The target was a DNA-binding transcriptional regulator of the PadR family, from Alicyclobacillaceae.

Target sequence: MAKDTSLPGKQNRHLPAFILLFLSKEDTHGGALWNRMNEMMPANWGIDSGAVYRVLRDLEERQCVTSYWNTEDTGPAKRIYHITPIGLDELKMWYEDICLRKKNLDFFIHEYESLNRIHEFNGETKE

Starting minibinder sequence: SEEEEKAYHEKYHYLMDENFDKILEEFLKKKGIKKGDYPWKGGNFDEKLDKEFEKFQKEFIKKLLQ

In silico complex, binder last:
């Protein structure tokens, strides 16, 4: 029987964390945030622009960011987002959560790699 | 061309910023989802619903570009 090639999971869980992180470094618009994520993150993340805007809307509703329109550049007007002190507090909470998750993921990876060594030692290739 | 793709990208994101609340409200209405039952509240994600919304938003923006 063929193996299932997909895994369940929420692939955009940390999108708010990265949006807040980028905004903590520079006020910018949703298009730029989307570009940065697709350029700076693994190609297989595949974030659609709707996800970015849904997160920005949620962050703004929770007062983690504010926005204003900038018409100084050539081309269409741009809505510039700015992280607030509430947003900086949330970003810190995301950092702490991500640190904990990284420790657990590192543990999983170490245990899996130990299994491969054990499997190779005791496993299918011995016979 | 690269110039055409850049112009399209900038216009697309301008329209998204300008219209996003309306796009979201119309999508939720079409799906029969009440405002209090907003599935993305608190940054949550729903893979199937996310894909449906992506299609809806792209169609919405495409009509605005005509």
């Amino acid at each position: 029987m063929a193996k299932d090639t997909s895994l369940p999971g929420k692939q955009n869980r940390h999108l708010p964390a990265f949006i807040l992180l980028f905004l903590s470094k520079e006020d910018t618009h949703g298009g730029a945030l989307w570009n940065r994520m697709n350029e700076m993150m693994p190609a297989n993340w595949g974030i659609d622009s709707g996800a970015v805007y849904r997160v920005l809307r949620d962050l703004e509703e929770r007062q983690c960011v504010t926005s204003y329109w900038n018409t100084e550049d050539t081309g269409p007007a741009k809505r510039i987002y700015h992280i607030t002190p509430i947003g900086l507090d949330e970003l810190k909470m995301w950092y702490e959560d991500i640190c904990l998750r990284k420790k657990n993921l590192d543990f999983f990876i170490h245990e899996y790699e130990s299994l491969n060594r054990i499997h190779e030692f005791n496993g299918e290739t011995k016979e | 061309s690269e110039e055409e793709e850049k112009a399209y990208h900038e216009k697309y994101h301008y329209l998204m910023d300008e219209n996003f609340d309306k796009i979201l409200e119309e999508f939720l209405k079409k799906k029969g989802i009440k405002k209090g039952d907003y599935p993305w509240k608190g940054g949550n994600f729903d893979e199937k619903l996310d894909k449906e919304f992506e299609k809806f938003q792209k169609e919405f923006i495409k009509k605005l570009l005509q």

All structures and outcomes described here were predicted by computation, and none was measured in an experiment.

## Mutant 1: H13F and P39K

H13, in the binder's first helix, lay against target G31 and W34 and hydrogen-bonded to target Y53, while P39, in the binder's loop, had no stable partner. For the H13F/P39K mutant, binding was expected to be stronger than the starting design's.

F13 gave up the hydrogen bond but nestled among target G31, W34, S49 and Y53, whereas K39 only grazed target D58 and E61. A nonpolar ring plausibly suited this aromatic patch, although neither mutation was tried alone. The double mutant became the incumbent, the best design so far and the basis for the next mutation.

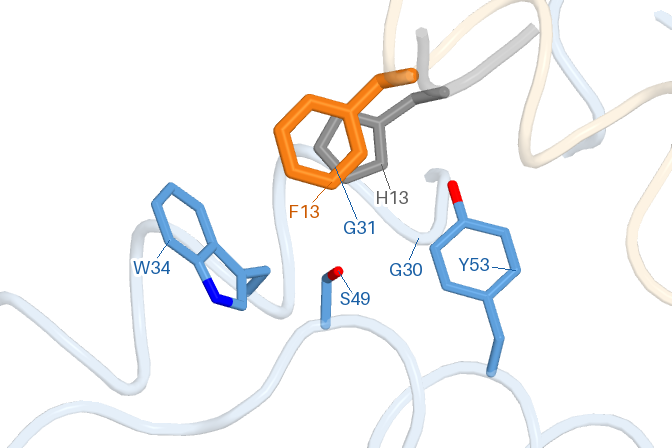
H13F beside target G31, W34, S49 and Y53, with the old side chain in gray, the new one in orange and target residues in blue. Only one of the repeated predictions is pictured each time, with dashes for its possible hydrogen bonds; the text goes by what most predictions agree on, which may be fewer bonds.

## Mutant 2: L24E

Binder L24, at the fringe of target R54 and R57, was changed to glutamate. The predicted outcome for binding was essentially no change.

E24 formed a salt bridge with target R57, but the hydrogen bond from binder Q57 to target S49 disappeared. Gains and losses may have cancelled, and exposed ion pairs often repay little more than the cost of displacing water. The incumbent stayed.

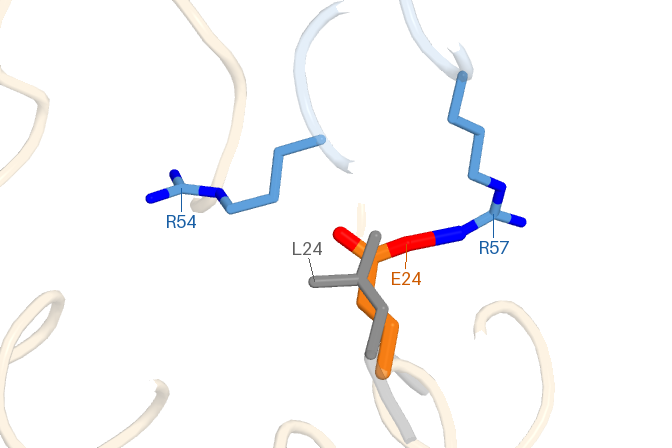
L24E beside target R54 and R57.

## Mutant 3: F13L and K39E

F13L removed the binder's ring from target G31, W34, S49 and Y53, and K39E reversed a charge near target D58 and E61. Their computed effect was to reduce binding sharply relative to the incumbent.

The mutant could not be placed reliably on the target and was discarded. Poorer aromatic packing and repulsion between acidic groups were both plausible causes.

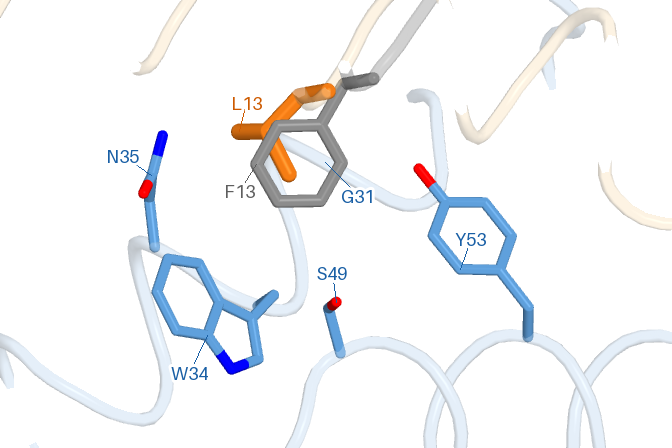
F13L with target G31, W34, S49 and Y53.

## Mutant 4: F20L

Binder F20 rested against target Y53 and R54. Predicted binding strength for the F20L mutant seemed far lower than for the incumbent.

No dependable bound structure emerged. Because leucine is also hydrophobic, this single mutation suggested that the site needed the size or flat face of a ring, which can lie along both tyrosine and arginine side chains. F20 was retained.

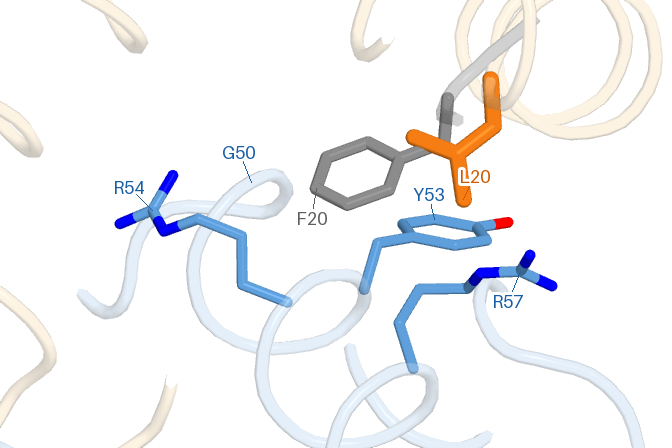
F20L with target G50, Y53, R54 and R57.

## Mutant 5: D17V and D21E

Binder D17 sat among target Y53, W69 and R79, hydrogen-bonding to Y53 and the R79 backbone, while binder D21 formed a salt bridge with target R57. With D17V and D21E in place, the target was predicted to be engaged far worse than by the incumbent.

The binding geometry became uncertain, and both mutations were dropped. Valine's side chain cannot form hydrogen bonds, making D17V the likelier cause, but the extra length of E21 could have contributed.

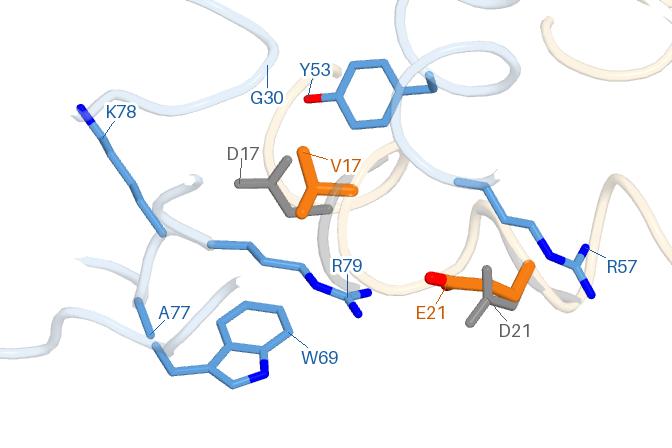
D17V and D21E, laid onto the earlier design's pose, with target Y53, R57, W69 and R79.

## Mutant 6: F20W and L24D

F20W enlarged the binder's ring against target Y53 and R54, and L24D replaced a leucine that skirted target R54 and R57. For this mutant, binding was expected to be on par with the incumbent's.

The binder shifted, with W20 covering target G50, Y53 and R54 and D24 pairing with target R57. The site apparently tolerated a larger aromatic, and a salt bridge from position 24 again came without net gain. Neither mutation was kept.

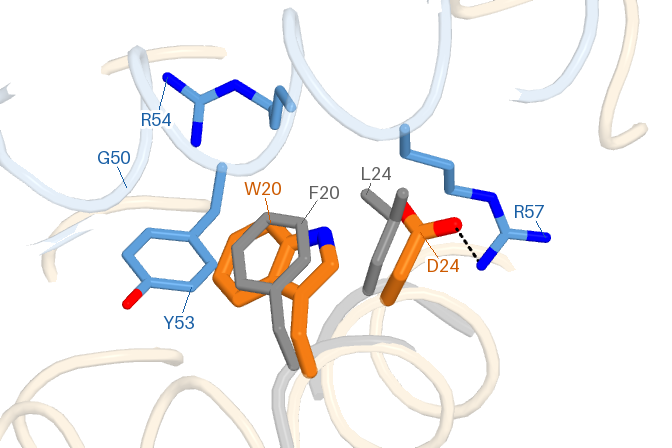
F20W and L24D with target G50, Y53, R54 and R57.

## Mutant 7: Q57N

Q57, in the binder's second helix, hydrogen-bonded to target S49 and the backbone of target G50. It was shortened to asparagine, and the modelled outcome for binding was an improvement.

N57 only brushed those residues, but binder E54 now hydrogen-bonded to target S49, and binder Y14 and F20 reached target K78 and R57, respectively. The shorter side chain may have let its neighbours settle more favorably. Q57N was carried forward.

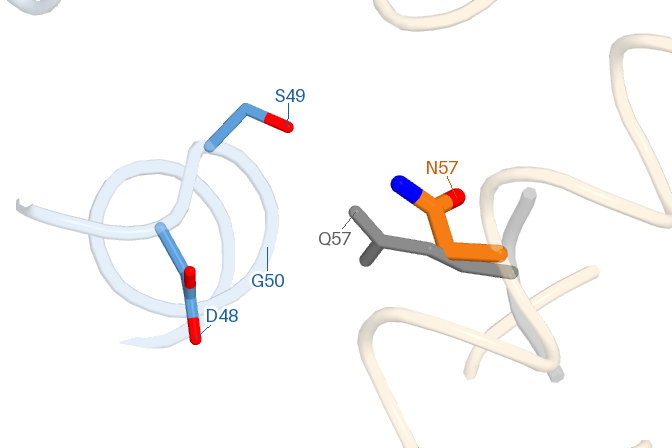
Q57N near target D48, S49 and G50.

## Mutant 8: N57D

N57D put a negative charge on the binder residue that skimmed target S49 and G50. What it did to predicted binding, relative to the incumbent, was reduce it.

D57 lay close to target D48. Since aspartate and asparagine are nearly the same shape, repulsion was the likely explanation, and a new salt bridge from binder K58 to target D48 apparently failed to compensate. N57 stayed.

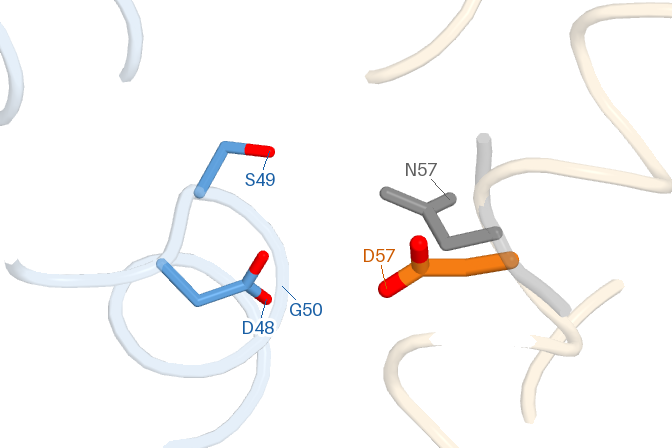
N57D near target D48, S49 and G50.

## Mutant 9: D17G and G43T

Binder D17 hydrogen-bonded to target Y53 and the R79 backbone, and the backbone of binder G43 did so to target R54. Computed binding strength for the D17G/G43T mutant appeared much lower than for the incumbent.

No trustworthy arrangement of the complex was found, and the pair was rejected. Glycine would forfeit the aspartate's bonds and could loosen the helix, while threonine could strain the loop. This was another large decline involving D17, though again not in isolation.

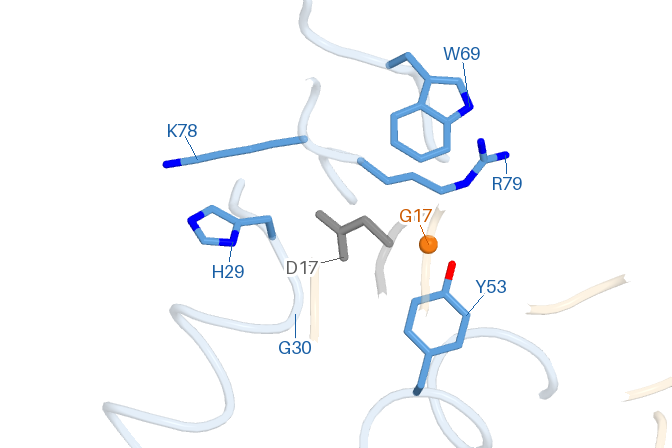
D17G with target Y53, W69 and R79.

## Mutant 10: F13L and F53S

Binder F13 contacted target G31, W34, S49 and Y53, and binder F53 leaned on target G50 and R54. With F13L and F53S in place, the target was engaged worse than by the incumbent, according to the prediction.

L13 still met target G31 and W34 but no longer lay against S49 or Y53, though its backbone hydrogen-bonded to the latter. Binder S53 hydrogen-bonded to target R54. These polar contacts probably could not replace the lost aromatic surface. Both phenylalanines were retained.

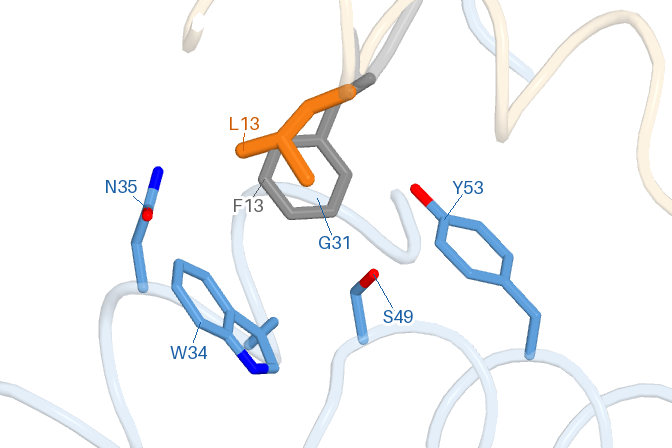
F13L beside target G31, W34, N35, S49 and Y53.

## Mutant 11: G42S and F45Y

In the binder's loop, G42 made glancing contact with target V55 and D58, and F45 rested on target R54. For the G42S/F45Y mutant, binding was expected to match the incumbent's.

S42 found no lasting partner, and Y45 lay loosely by target K10 and N12. Binder G43 lost its hydrogen bond to target R54 while binder Y38 gained one, so the loop seemed to exchange contacts of similar worth. The incumbent stood.

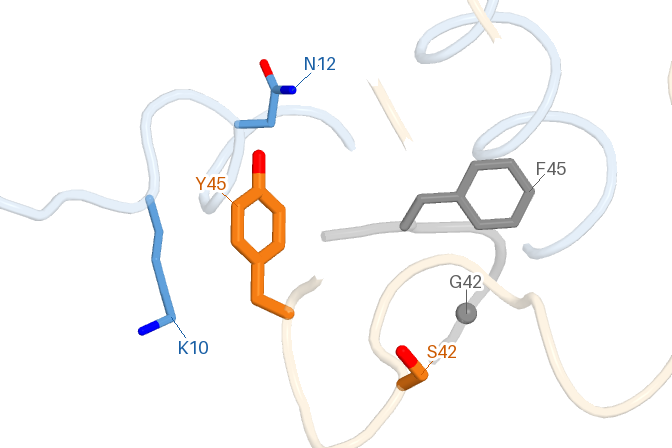
F45Y and G42S with target K10 and N12, the old binder laid onto the new pose.

## Mutant 12: E18L and G42V

Binder E18, at the edge of target W69, became leucine, and binder G42, marginally in contact with target V55 and D58, became valine. The predicted result was an improvement in binding.

L18 now pressed against target W69, and V42 against target R13 and W94. Each added nonpolar contact where there had been little, so either or both could have accounted for the gain. This mutant became the incumbent.

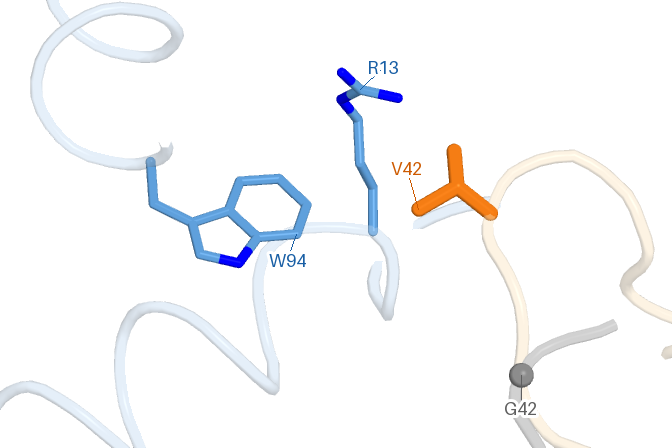
G42V with target R13 and W94, the old binder laid onto the new pose.

## Mutant 13: D21T and V42I

D21T removed the binder's salt bridge to target R57, and V42I enlarged the side chain touching target R13 and W94. Their modelled effect was to weaken binding relative to the incumbent.

T21 scarcely reached target R57, which also lost contact with binder F20, and I42 kept target W94 but not R13. A looser hold on R57 was a plausible cause, though a poorer fit of isoleucine could not be excluded. Both were set aside.

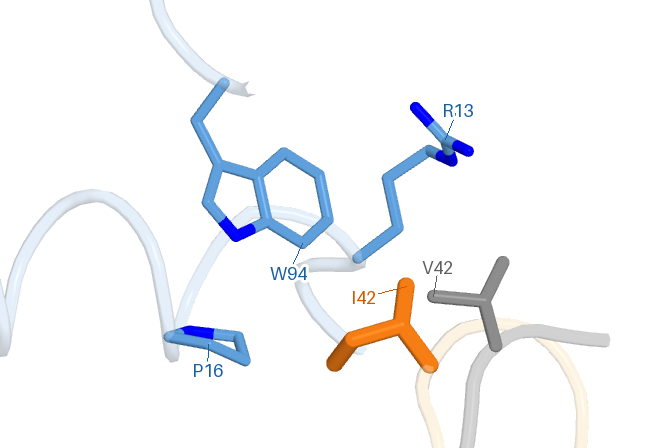
V42I with target R13, P16 and W94.

## Mutant 14: L24E and N57V

Binder L24 had no consistent target contact at this stage, and binder N57 just reached target G50. Predicted binding strength for the L24E/N57V mutant seemed higher than for the incumbent.

E24 and V57 only grazed target R54 and S49, respectively, which explained little. The benefit may have been indirect, as binder W40 gained a backbone hydrogen bond to target R54 and binder V42 settled against target R54 and D58. L24E alone had been neutral, hinting at a role for valine, but that was in an earlier background. Both mutations were carried forward.

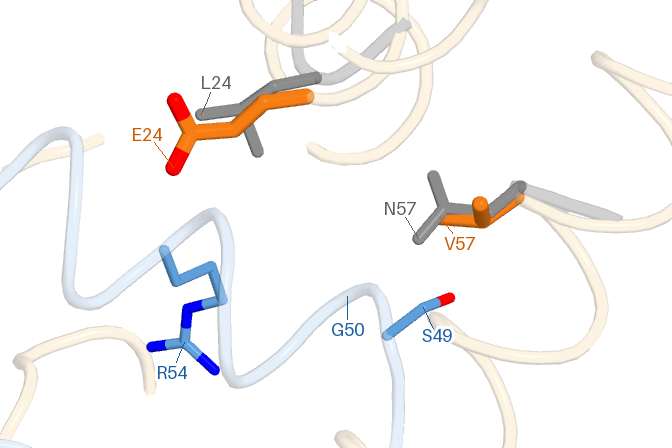
N57V and L24E with target S49, G50 and R54.

## Mutant 15: Y14I and V57T

Binder Y14 lay across target P76 and A77, and binder V57 brushed target S49. With Y14I and V57T in place, the target was predicted to be engaged about as well as by the incumbent.

I14 kept contact only with target P76, and T57 had no regular partner. Neither the ring at 14 nor a strictly nonpolar residue at 57 appeared essential. The incumbent was unchanged.

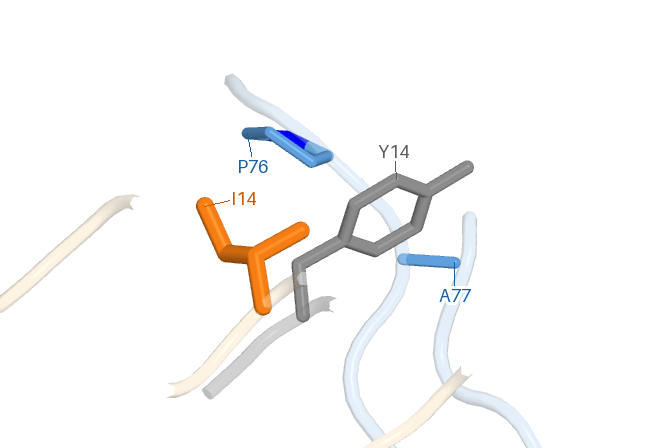
Y14I beside target P76 and A77.

## Mutant 16: L18K and F20A

Binder L18 rested on target W69, while binder F20 spanned target Y53, R54 and R57. For the L18K/F20A mutant, binding was expected to be far weaker than the incumbent's.

K18 hardly met target W69, and A20 touched target Y53 and R57 but not R54. Given the earlier F20L result, loss of the ring was probably a major cause, perhaps compounded by poorer packing at position 18. Neither mutation was adopted.

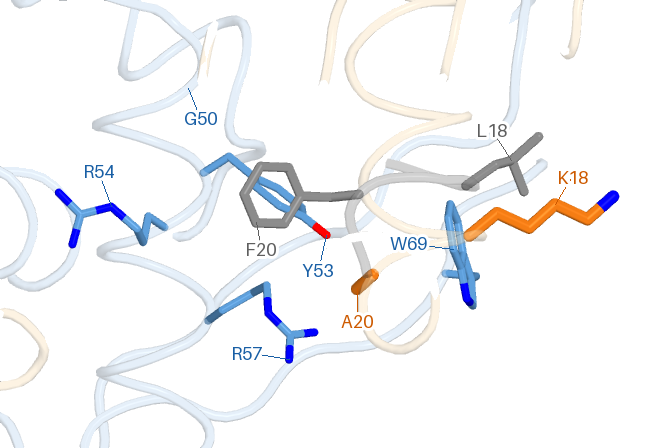
F20A and L18K with target Y53, R54, R57 and W69.

## Mutant 17: E10A

Binder E10, which lay against target P76, was trimmed to alanine. The computed outcome for binding was no appreciable change.

A10 touched the same proline, suggesting that this contact required neither a charge nor a long side chain. E10 remained.

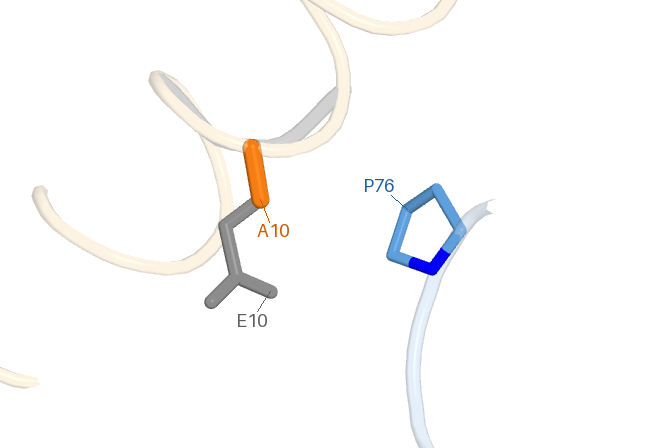
E10A beside target P76.

## Mutant 18: L18I and E47A

L18I altered the branching of the binder side chain on target W69, and E47A removed a glutamate in faint contact with target Q11. Relative to the incumbent, they did essentially nothing to predicted binding.

I18 still met target W69, while A47 had no persistent contact. The tryptophan seemed to accept either nonpolar shape, and position 47 looked peripheral. The incumbent was kept.

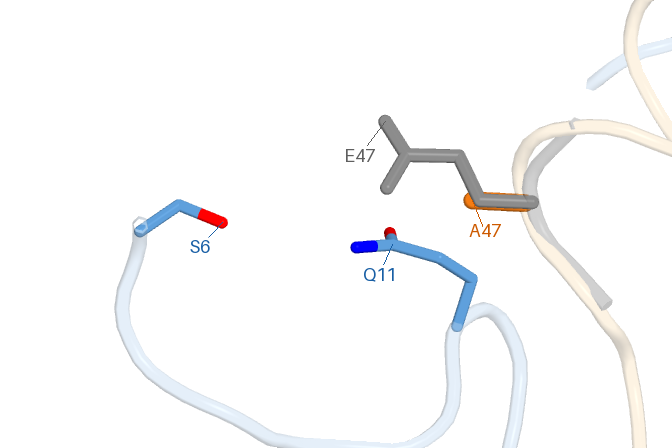
E47A near target S6 and Q11.

## Mutant 19: E10D and L18F

Binder E10 and L18 sat against target P76 and W69, respectively. Modelled binding strength for the E10D/L18F mutant seemed level with the incumbent's.

D10 and F18 kept the same partners, so a ring apparently offered target W69 no more than leucine did. As in mutants 15 and 18, binder N44 lost its hydrogen bond to target K10 without evident cost. Neither mutation was retained.

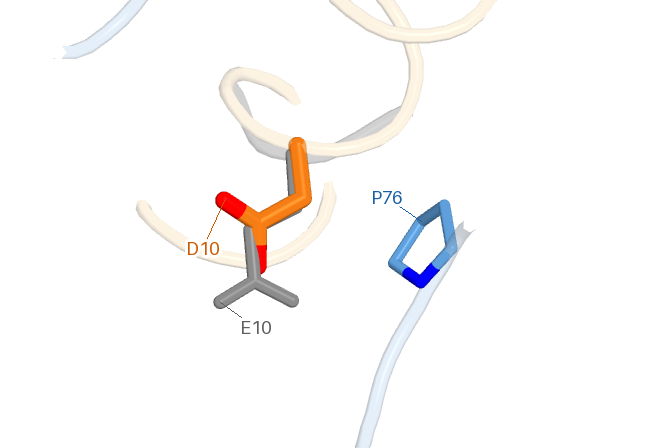
E10D beside target P76.

## The final design and what the target favored

The best design overall was mutant 14, predicted to bind far better than the starting sequence, with a confidently modelled interface. It differed from the start by H13F, E18L, L24E, P39K, G42V and Q57V.

Final sequence: SEEEEKAYHEKYFYLMDLNFDKIEEEFLKKKGIKKGDYKWKVGNFDEKLDKEFEKFVKEFIKKLLQ

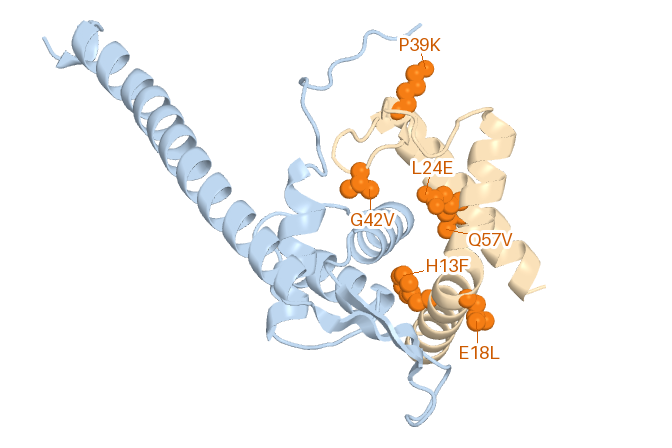
The whole final complex, with the target in pale blue, the binder in pale orange and the side chains that differ from the start as orange spheres.

The predictions favored a first helix presenting aromatic rings at binder positions 13 and 20, the former against target G31, W34, S49 and Y53 and the latter against target Y53, R54 and R57. Evidence was firmest at 20, where leucine alone caused a large decline. They also appeared to favor D17 for hydrogen bonds to target Y53 and the R79 backbone, D21 for pairing with target R57, and a hydrophobic residue at 18 to cover target W69, although these inferences rested on double mutants.

Elsewhere, the favored design surrounded target R54 with binder W40, V42, F45 and F53, and supplied a salt bridge from binder D50. Binder position 57 was best served by a compact, uncharged side chain, while positions 10, 14 and 47 tolerated the substitutions tried. The predictions argued against shrinking the central aromatics, removing the aspartates at 17 and 21, or placing an acid at 57 beside target D48. An added salt bridge or hydrogen bond was not in itself a sign of stronger predicted binding.